Side-chain replacements in a nanobody against VapC

The target was the bacterial ribonuclease VapC: MFLVDTNVVSELIRPRPHLPVVRRLLSIDPALLFASEITRYELRFGAAIHPRSQDIWSRVESEILPLPTWLPVDEDVSLATADLCALLRKSGKPIEMPDALLAATARVHDLVLVTRNVRHFQNVPALAVENWFSGE

The starting nanobody, numbered sequentially along its chain, was: EVQLVESGGGQVETGGSLRLSCQASGSTSSIVVMAWFRQRPGKEREFVATISIIDDKITYGSSVKGRFTISRDNAKSTVYLQMNSLKPEDTAVYYCYAHAKGRKSWGQGTQVTVSS

A model of the two together, with the target as the first chain:
């Protein structure tokens, strides 16, 4: 059961993708692959600022959006995100809010977070993290 | 905790139809996704269909798209799999799956047998 971040799913539309990551994404059953609505925000924002915005968004819509189950930033996630941010701030190890949203979503849903940026989550308690780019 | 009970399996001839039901009980308000999987003889468990309880987004496995329809009854926490134009390769144990916050649940499975 996986929660994938923006960098991971973006491999599906990169000109020269990391093929092992793409194969793994496409081999996972759709019921077991999840993404946060914050990732949808990041995909839309990334396309919107690109010179070829319409082409990029069209590829996102056809190749990325249909693949995972999209998890909302709902009450449980919002409260868990706030608690995580407060915990890490009090310990002197603050986390960026988008990363806190991903981590909290993964914890609420008992998912393995898949990200290239494993160091961003090193201080998050009770979070399983994988990097599919490094071969684990 | 969520419990899942499948029903509606059985034997049918090629070209026939069956409707599977999966009734969820327990902490059903926490369910985010319900799905059907199957395990064909000598094969690993494979994805059949999923429905998001959040927005009703539906996805099908390529081998069943156009022949199978997943649906749900919100009032009864029940998910259905309508299986039409059945083929011998659809012979499998069909499992209901639910993903809830903090919990993953599988049904016991129901046998579907499609005769030539």
């Amino acid at each position: 059961m996986f929660l994938v971040d923006t960098n991971v799913v973006s491999e599906l539309i990169r000109p020269r993708p990391h093929l092992p990551v793409v194969r793994r994404l496409l081999s996972i059953d759709p019921a077991l692959l999840f993404a946060s609505e914050i990732t949808r925000y990041e995909l839309r924002f990334g396309a919107a600022i690109h010179p070829r915005s319409q082409d990029i968004w069209s590829r996102v819509e056809s190749e990325i959006l249909p693949l995972p189950t999209w998890l909302p930033v709902d009450e449980d996630v919002s409260l868990a995100t706030a608690d995580l941010c407060a915990l890490l701030r009090k310990s002197g190890k603050p986390i960026e809010m988008p990363d806190a949203l991903l981590a909290a979503t993964a914890r609420v849903h008992d998912l393995v977070l898949v990200t290239r940026n494993v160091r961003h989550f090193q201080n998050v308690p009770a979070l399983a993290v994988e990097n599919w780019f490094s071969g684990e | 905790e969520v419990q899942l009970v499948e029903s509606g399996g059985g034997q049918v001839e090629t070209g026939g139809s069956l409707r599977l039901s999966c009734q969820a009980s327990g902490s059903t308000s926490s369910i985010v996704v319900m799905a059907w999987f199957r395990q064909r003889p000598g094969k690993e468990r494979e994805f059949v269909a999923t429905i998001s309880i959040i927005d009703d987004k539906i996805t099908y496995g390529s081998s069943v798209k156009g022949r199978f329809t997943i649906s749900r009854d919100n009032a009864k926490s029940t998910v259905y799999l309508q299986m039409n134009s059945l083929k011998p390769e659809d012979t499998a144990v069909y499992y209901c799956y639910a993903h809830a916050k903090g919990r993953k649940s599988w049904g016991q499975g129901t046998q579907v047998t499609v005769s030539s």

All structures and binding changes here were computed by a predictive model, and none was measured.

Step 1. Val33Leu+Lys57Asp+Lys101Arg changed all three CDRs of the starting design, the first parent. Val33 had rested on the target's Thr69, and Lys57 had hydrogen-bonded to its backbone at Pro66 and Pro68. Lys101 had formed salt bridges with target Asp74 and Asp76 while lying against Val108 and His109. The variant came out far behind in the prediction, with no dependable binding pose. Aspartate cannot donate hydrogen bonds to backbone carbonyls as lysine can, which may have mattered, but no single replacement could be blamed.

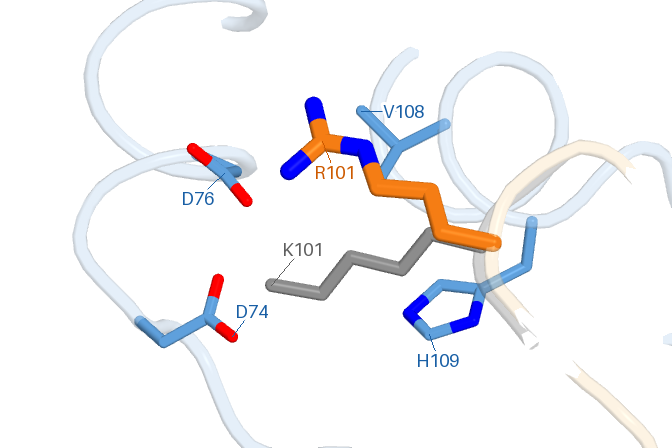
Lys101Arg, with the variant overlaid on the parent's pose, is shown with the old side chain in gray, the new one in orange and target Asp74, Asp76, Val108 and His109 in blue. In every panel, a dashed line is a polar contact in that particular model; the text goes by what most predictions agree on, which may be fewer bonds.

Step 2. Thr50Trp enlarged a CDR2 residue that had only grazed the target's Ala31. Predicted affinity was much lower, and the model could not settle on a complex. A small residue with little contact does not necessarily border empty space, and the indole ring probably needed more room than this site offered.

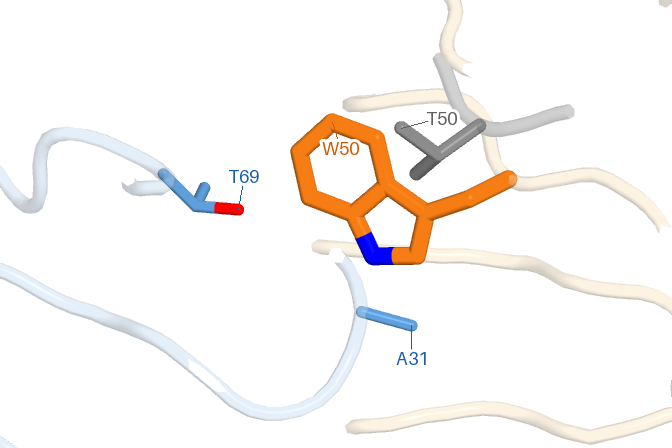
Thr50Trp is shown near target Ala31 and Thr69.

Step 3. Thr50Pro+Tyr97Trp+Gly102Trp combined one CDR2 replacement with two in CDR3. Thr50 had brushed target Ala31, Tyr97 had leaned on Met1, and Gly102 had shared a main-chain hydrogen bond with Val108. The prediction put this design far behind the parent and gave it no reliable pose. Proline might have distorted the nanobody's strand, or either tryptophan might have crowded the interface.

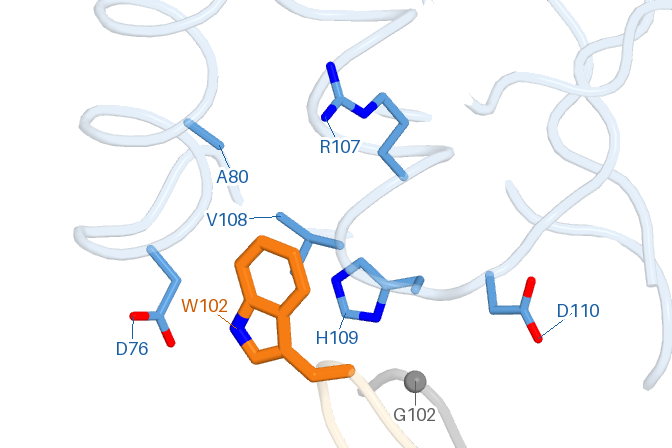
Gly102Trp is shown with target residues including Arg107, Val108, His109 and Asp110.

Step 4. Ala35Ile put a branched side chain at the end of CDR1, where alanine had made only faint contact with target Ala31. The variant came out behind in the prediction, and its placement on the target was uncertain. Isoleucine may have been too bulky for this spot, although there were no trustworthy contacts to confirm that.

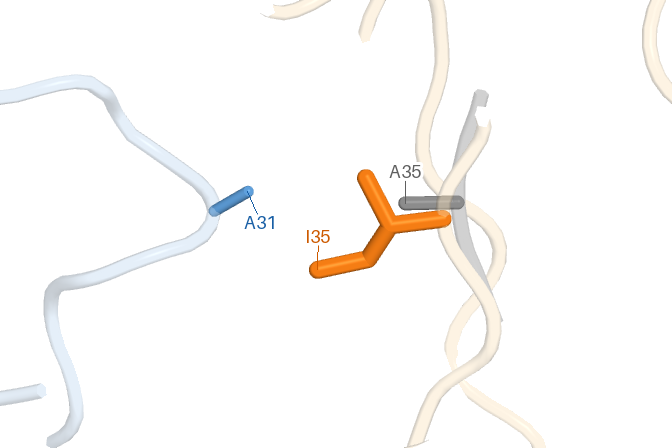
Ala35Ile is shown beside target Ala31.

Step 5. Tyr97Arg exchanged the aromatic ring at the base of CDR3, which had lain against target Met1, for a flexible, charged side chain. Predicted affinity was far lower, and no convincing complex emerged. A positive charge probably suited this largely nonpolar patch poorly, and the ring may also have supported the loop.

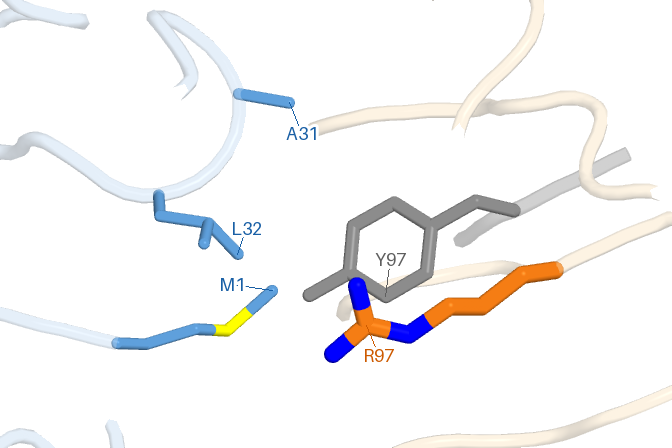
Tyr97Arg is shown with target Met1, Ala31 and Leu32.

Step 6. Val32Phe+Thr50Lys+Gly102Arg lengthened a side chain in each CDR. Val32 had been just within reach of target Leu71 and His109, Thr50 had skimmed Ala31, and Gly102 had bonded to the backbone of Val108. In the prediction the combination fell behind the parent and lacked a well-defined pose. Added bulk and added charge were both plausible causes, and the step could not separate them.

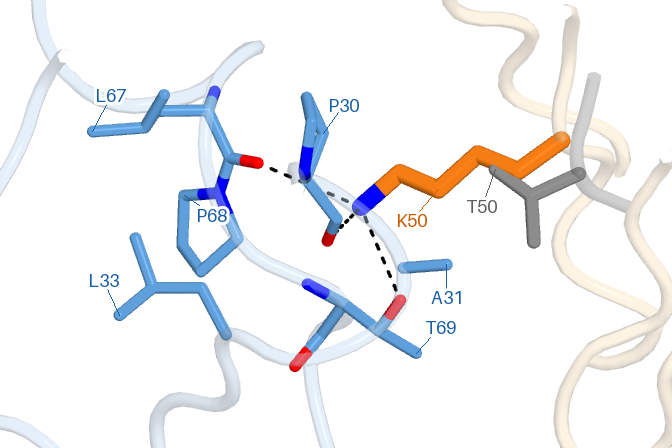
Thr50Lys is shown among target Pro30, Ala31, Leu33, Leu67, Pro68 and Thr69.

Step 7. Gly102Leu added a nonpolar side chain to the CDR3 residue whose backbone had paired with target Val108. Predicted affinity was about the same, so the parent was kept. Leucine lay against Val108 and Asp110, but the main-chain hydrogen bond was gone. Elsewhere, the nanobody's Lys57 gained contact with target Pro66, and its Lys104 bonded to the backbone of His109. The gains and the loss seemed to cancel, and glycine was evidently not indispensable.

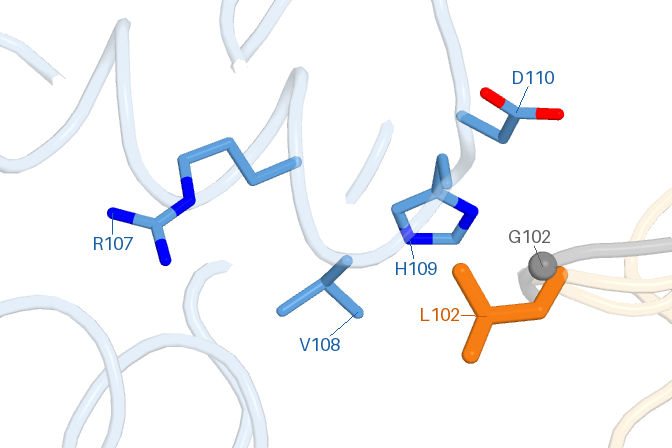
Gly102Leu is shown next to target Arg107, Val108, His109 and Asp110.

Step 8. Val32Pro+Tyr97Phe+Gly102Asn altered CDR1 and CDR3. Val32 had lightly met target Leu71 and His109, Tyr97 had covered Met1, and Gly102 had held the backbone of Val108. This variant came out far behind in the prediction, with its docking unresolved. Proline could have reshaped CDR1, but the loss of the tyrosine hydroxyl or of glycine's flexibility could also have contributed.

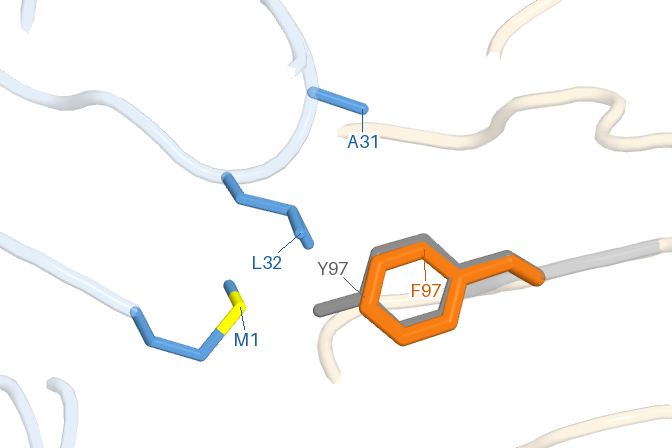
Tyr97Phe, with the variant superimposed on the parent's pose, is shown with target Met1, Ala31 and Leu32.

Step 9. Lys104Pro replaced a CDR3 lysine that had touched target Met1 and engaged Asp110 through both a salt bridge and a backbone hydrogen bond. The variant came out ahead in the prediction and became the parent. Proline kept only the Met1 contact. The nanobody's Val32 and Val33 settled against target Leu71 and Ala31, respectively, while Tyr97 left Met1 and His99 stopped packing against His109. The lost polar bonds made the gain hard to explain from contacts alone; proline may have stiffened the loop or allowed a slightly different seating.

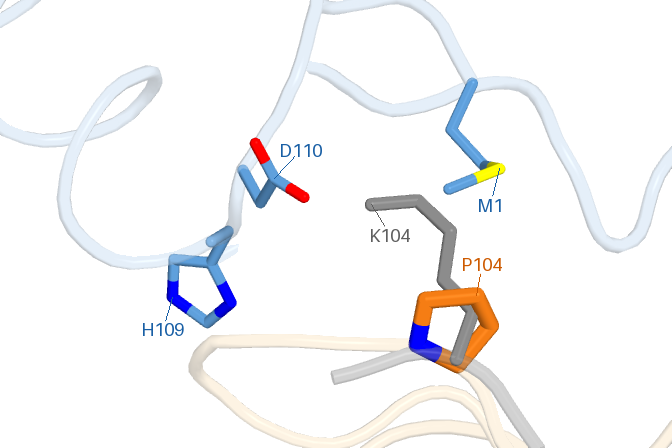
Lys104Pro is shown with target Met1, His109 and Asp110.

Step 10. Thr50Asn+Tyr97Phe+Lys101Arg made three fairly conservative replacements. In the new parent, Thr50 had nestled against target Pro30 and Ala31, and Tyr97 against Ala31 and Leu32. Lys101 had still paired with Asp74 and Asp76 alongside Val108 and His109. Predicted affinity was much lower, and no pose could be trusted. Tyr97Phe and Lys101Arg had each appeared in an earlier combination that fared poorly, which cast suspicion on them, but neither was tested alone.

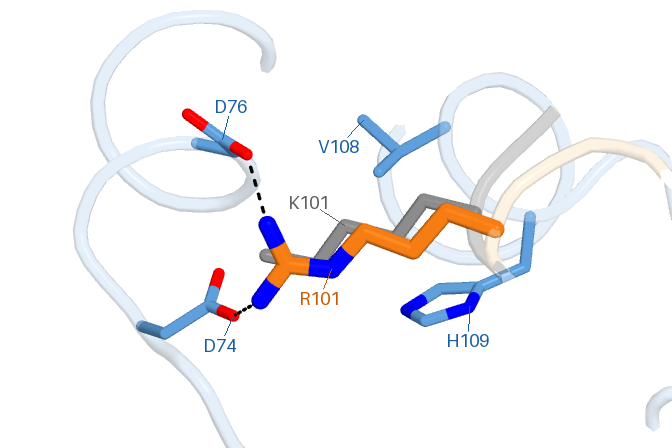
Lys101Arg is shown near target Asp74, Asp76, Val108 and His109.

Step 11. Ala35Ser+Ile54Leu+Lys57Asn affected CDR1 and CDR2. Ala35 had sat at the edge of target Ala31, Ile54 had loosely bordered Thr69 through Pro72, and Lys57 had bonded to the backbone at Pro66 and Pro68. The prediction placed the variant behind the parent. Ser35 remained marginal and Leu54 rested on Pro72, while Asn57 hardly reached the prolines that lysine had bonded to. The nanobody's His99 gained packing and a hydrogen bond with target His109, but its Val33 lost Ala31 and Thr69. Asparagine's short reach was a plausible cause, though it was not isolated.

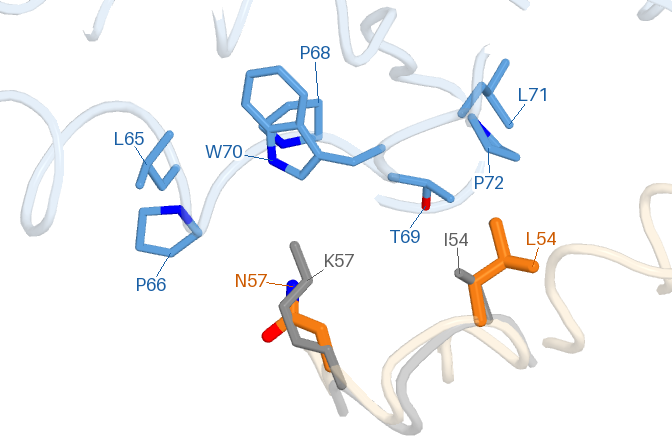
Lys57Asn and Ile54Leu are shown along target Pro66, Pro68, Thr69, Trp70, Leu71 and Pro72.

Step 12. Lys57Arg kept the positive charge on the CDR2 residue that had hydrogen-bonded to the target backbone at Pro66 and Pro68. Predicted affinity was higher, and this design became the parent. Arginine preserved those bonds and also lay against Pro66. Its long side chain and flat guanidinium group probably suited a loop offering both exposed carbonyls and a proline ring. That reading also fitted the poorer results of the combinations carrying the shorter aspartate or asparagine.

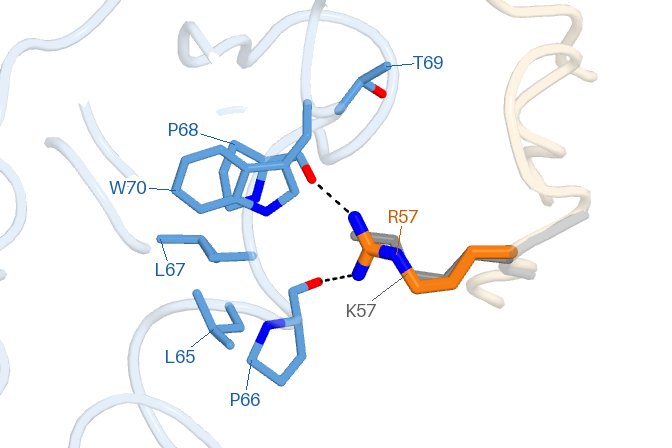
Lys57Arg is shown beside the target stretch from Leu65 to Trp70, including Pro66 and Pro68.

Step 13. Gly102Pro constrained CDR3 where glycine had made its main-chain hydrogen bond to target Val108. The variant came out behind in the prediction. Proline, which has no amide hydrogen to donate, only skirted Val108, His109 and Asp110, and the nanobody's His99 lost contact with target Met1. Leucine had offset the loss of the same bond with new packing, whereas proline apparently offered little in return.

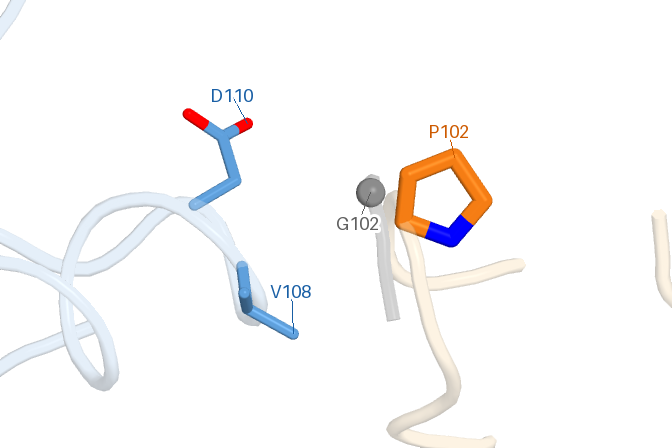
Gly102Pro is shown with target Val108 and Asp110.

Step 14. Pro104Arg returned a positive charge to CDR3, where proline had rested on target Met1. Predicted affinity was essentially unchanged, and the parent stayed. Arginine kept Met1 and restored the salt bridge and backbone hydrogen bond with Asp110, while the nanobody's His99 regained its packing on His109. However, Phe37, Arg57 and Tyr97 lost packing against target Leu32, Pro66 and Ala31, respectively. Gains on one side of the interface appeared to be paid for on the other.

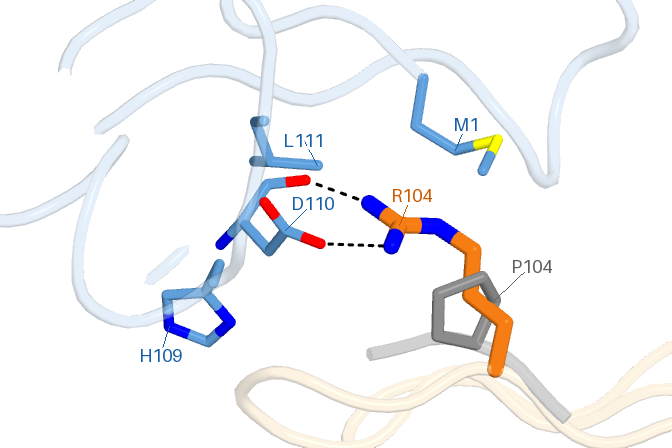
Pro104Arg is shown near target Met1, His109, Asp110 and Leu111.

Step 15. Ser30Arg+Gly102Pro+Pro104Arg joined a CDR1 replacement to the two just tried. Ser30 had made no consistent contact, Gly102 had bonded to the backbone of target Val108, and Pro104 had touched Met1. The combination came out ahead in the prediction and was kept. Arg30 formed a salt bridge with target Asp76, while Pro102 made only glancing contacts. Arg104 lay against Met1 and Asp110, formed a salt bridge with Asp110, and bonded to the backbone of His109 and Asp110. The nanobody's Ile54 gained contact with Pro72, His99 traded a bond to the His109 backbone for packing and a hydrogen bond with its side chain, and Lys101 left Val108. Since neither CDR3 replacement had helped this parent separately, Arg30 was the likeliest source of the gain. It was never tested alone, however, and the three may have cooperated.

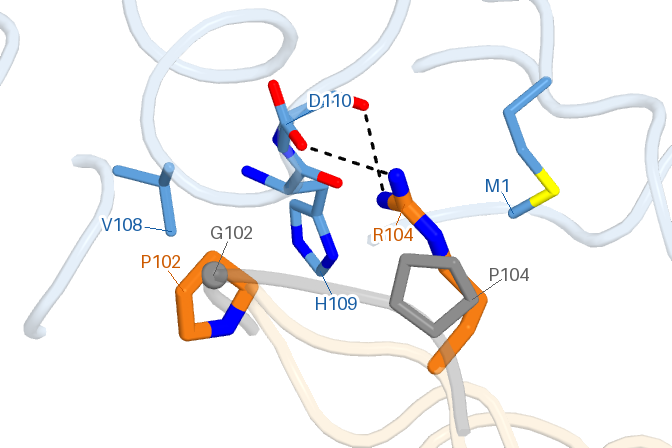
Pro104Arg and Gly102Pro are shown with target Met1, Val108, His109 and Asp110.

The best design overall carried Ser30Arg+Lys57Arg+Gly102Pro+Lys104Arg relative to the start. Its predicted affinity was far higher, and its interface was modelled with confidence.

Its sequence was: EVQLVESGGGQVETGGSLRLSCQASGSTSRIVVMAWFRQRPGKEREFVATISIIDDRITYGSSVKGRFTISRDNAKSTVYLQMNSLKPEDTAVYYCYAHAKPRRSWGQGTQVTVSS

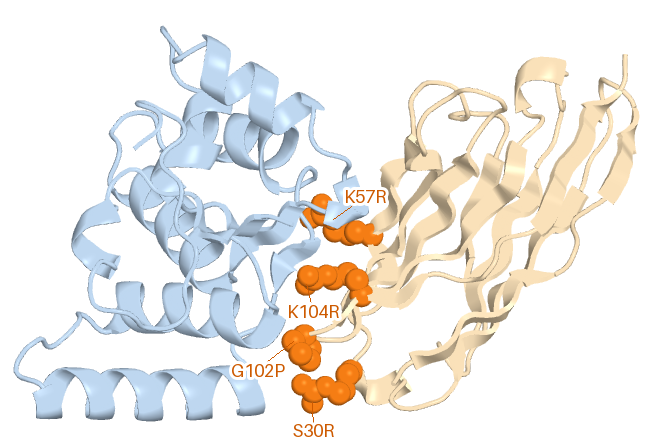
The whole final complex is shown with the target in pale blue, the nanobody in pale orange and the side chains that differ from the start as orange spheres.

Against VapC, the predictions favored long, positively charged side chains around a closely fitted, largely nonpolar center. The nanobody's Arg30 and Lys101 served the acidic patch at target Asp74 and Asp76, and Arg57 reached the backbone at Pro66 and Pro68. Position 104 accepted either arginine, which engaged Asp110, or proline, with both touching Met1. In the center, the nanobody's Phe37, Phe47, Thr50 and Thr59 covered target Asp29 through Ala31, Tyr97 met Leu32, and His99 lay against Met1, Phe34 and His109. Val32, Val33 and Ile54 added nonpolar contacts with target Leu71, Phe34 and Pro72.

The predictions argued against bulk at nanobody positions 35 and 50, against arginine in place of Tyr97, and against proline at 102 on its own. On weaker evidence, drawn only from combinations, they also discouraged shortening residue 57 or disturbing Lys101.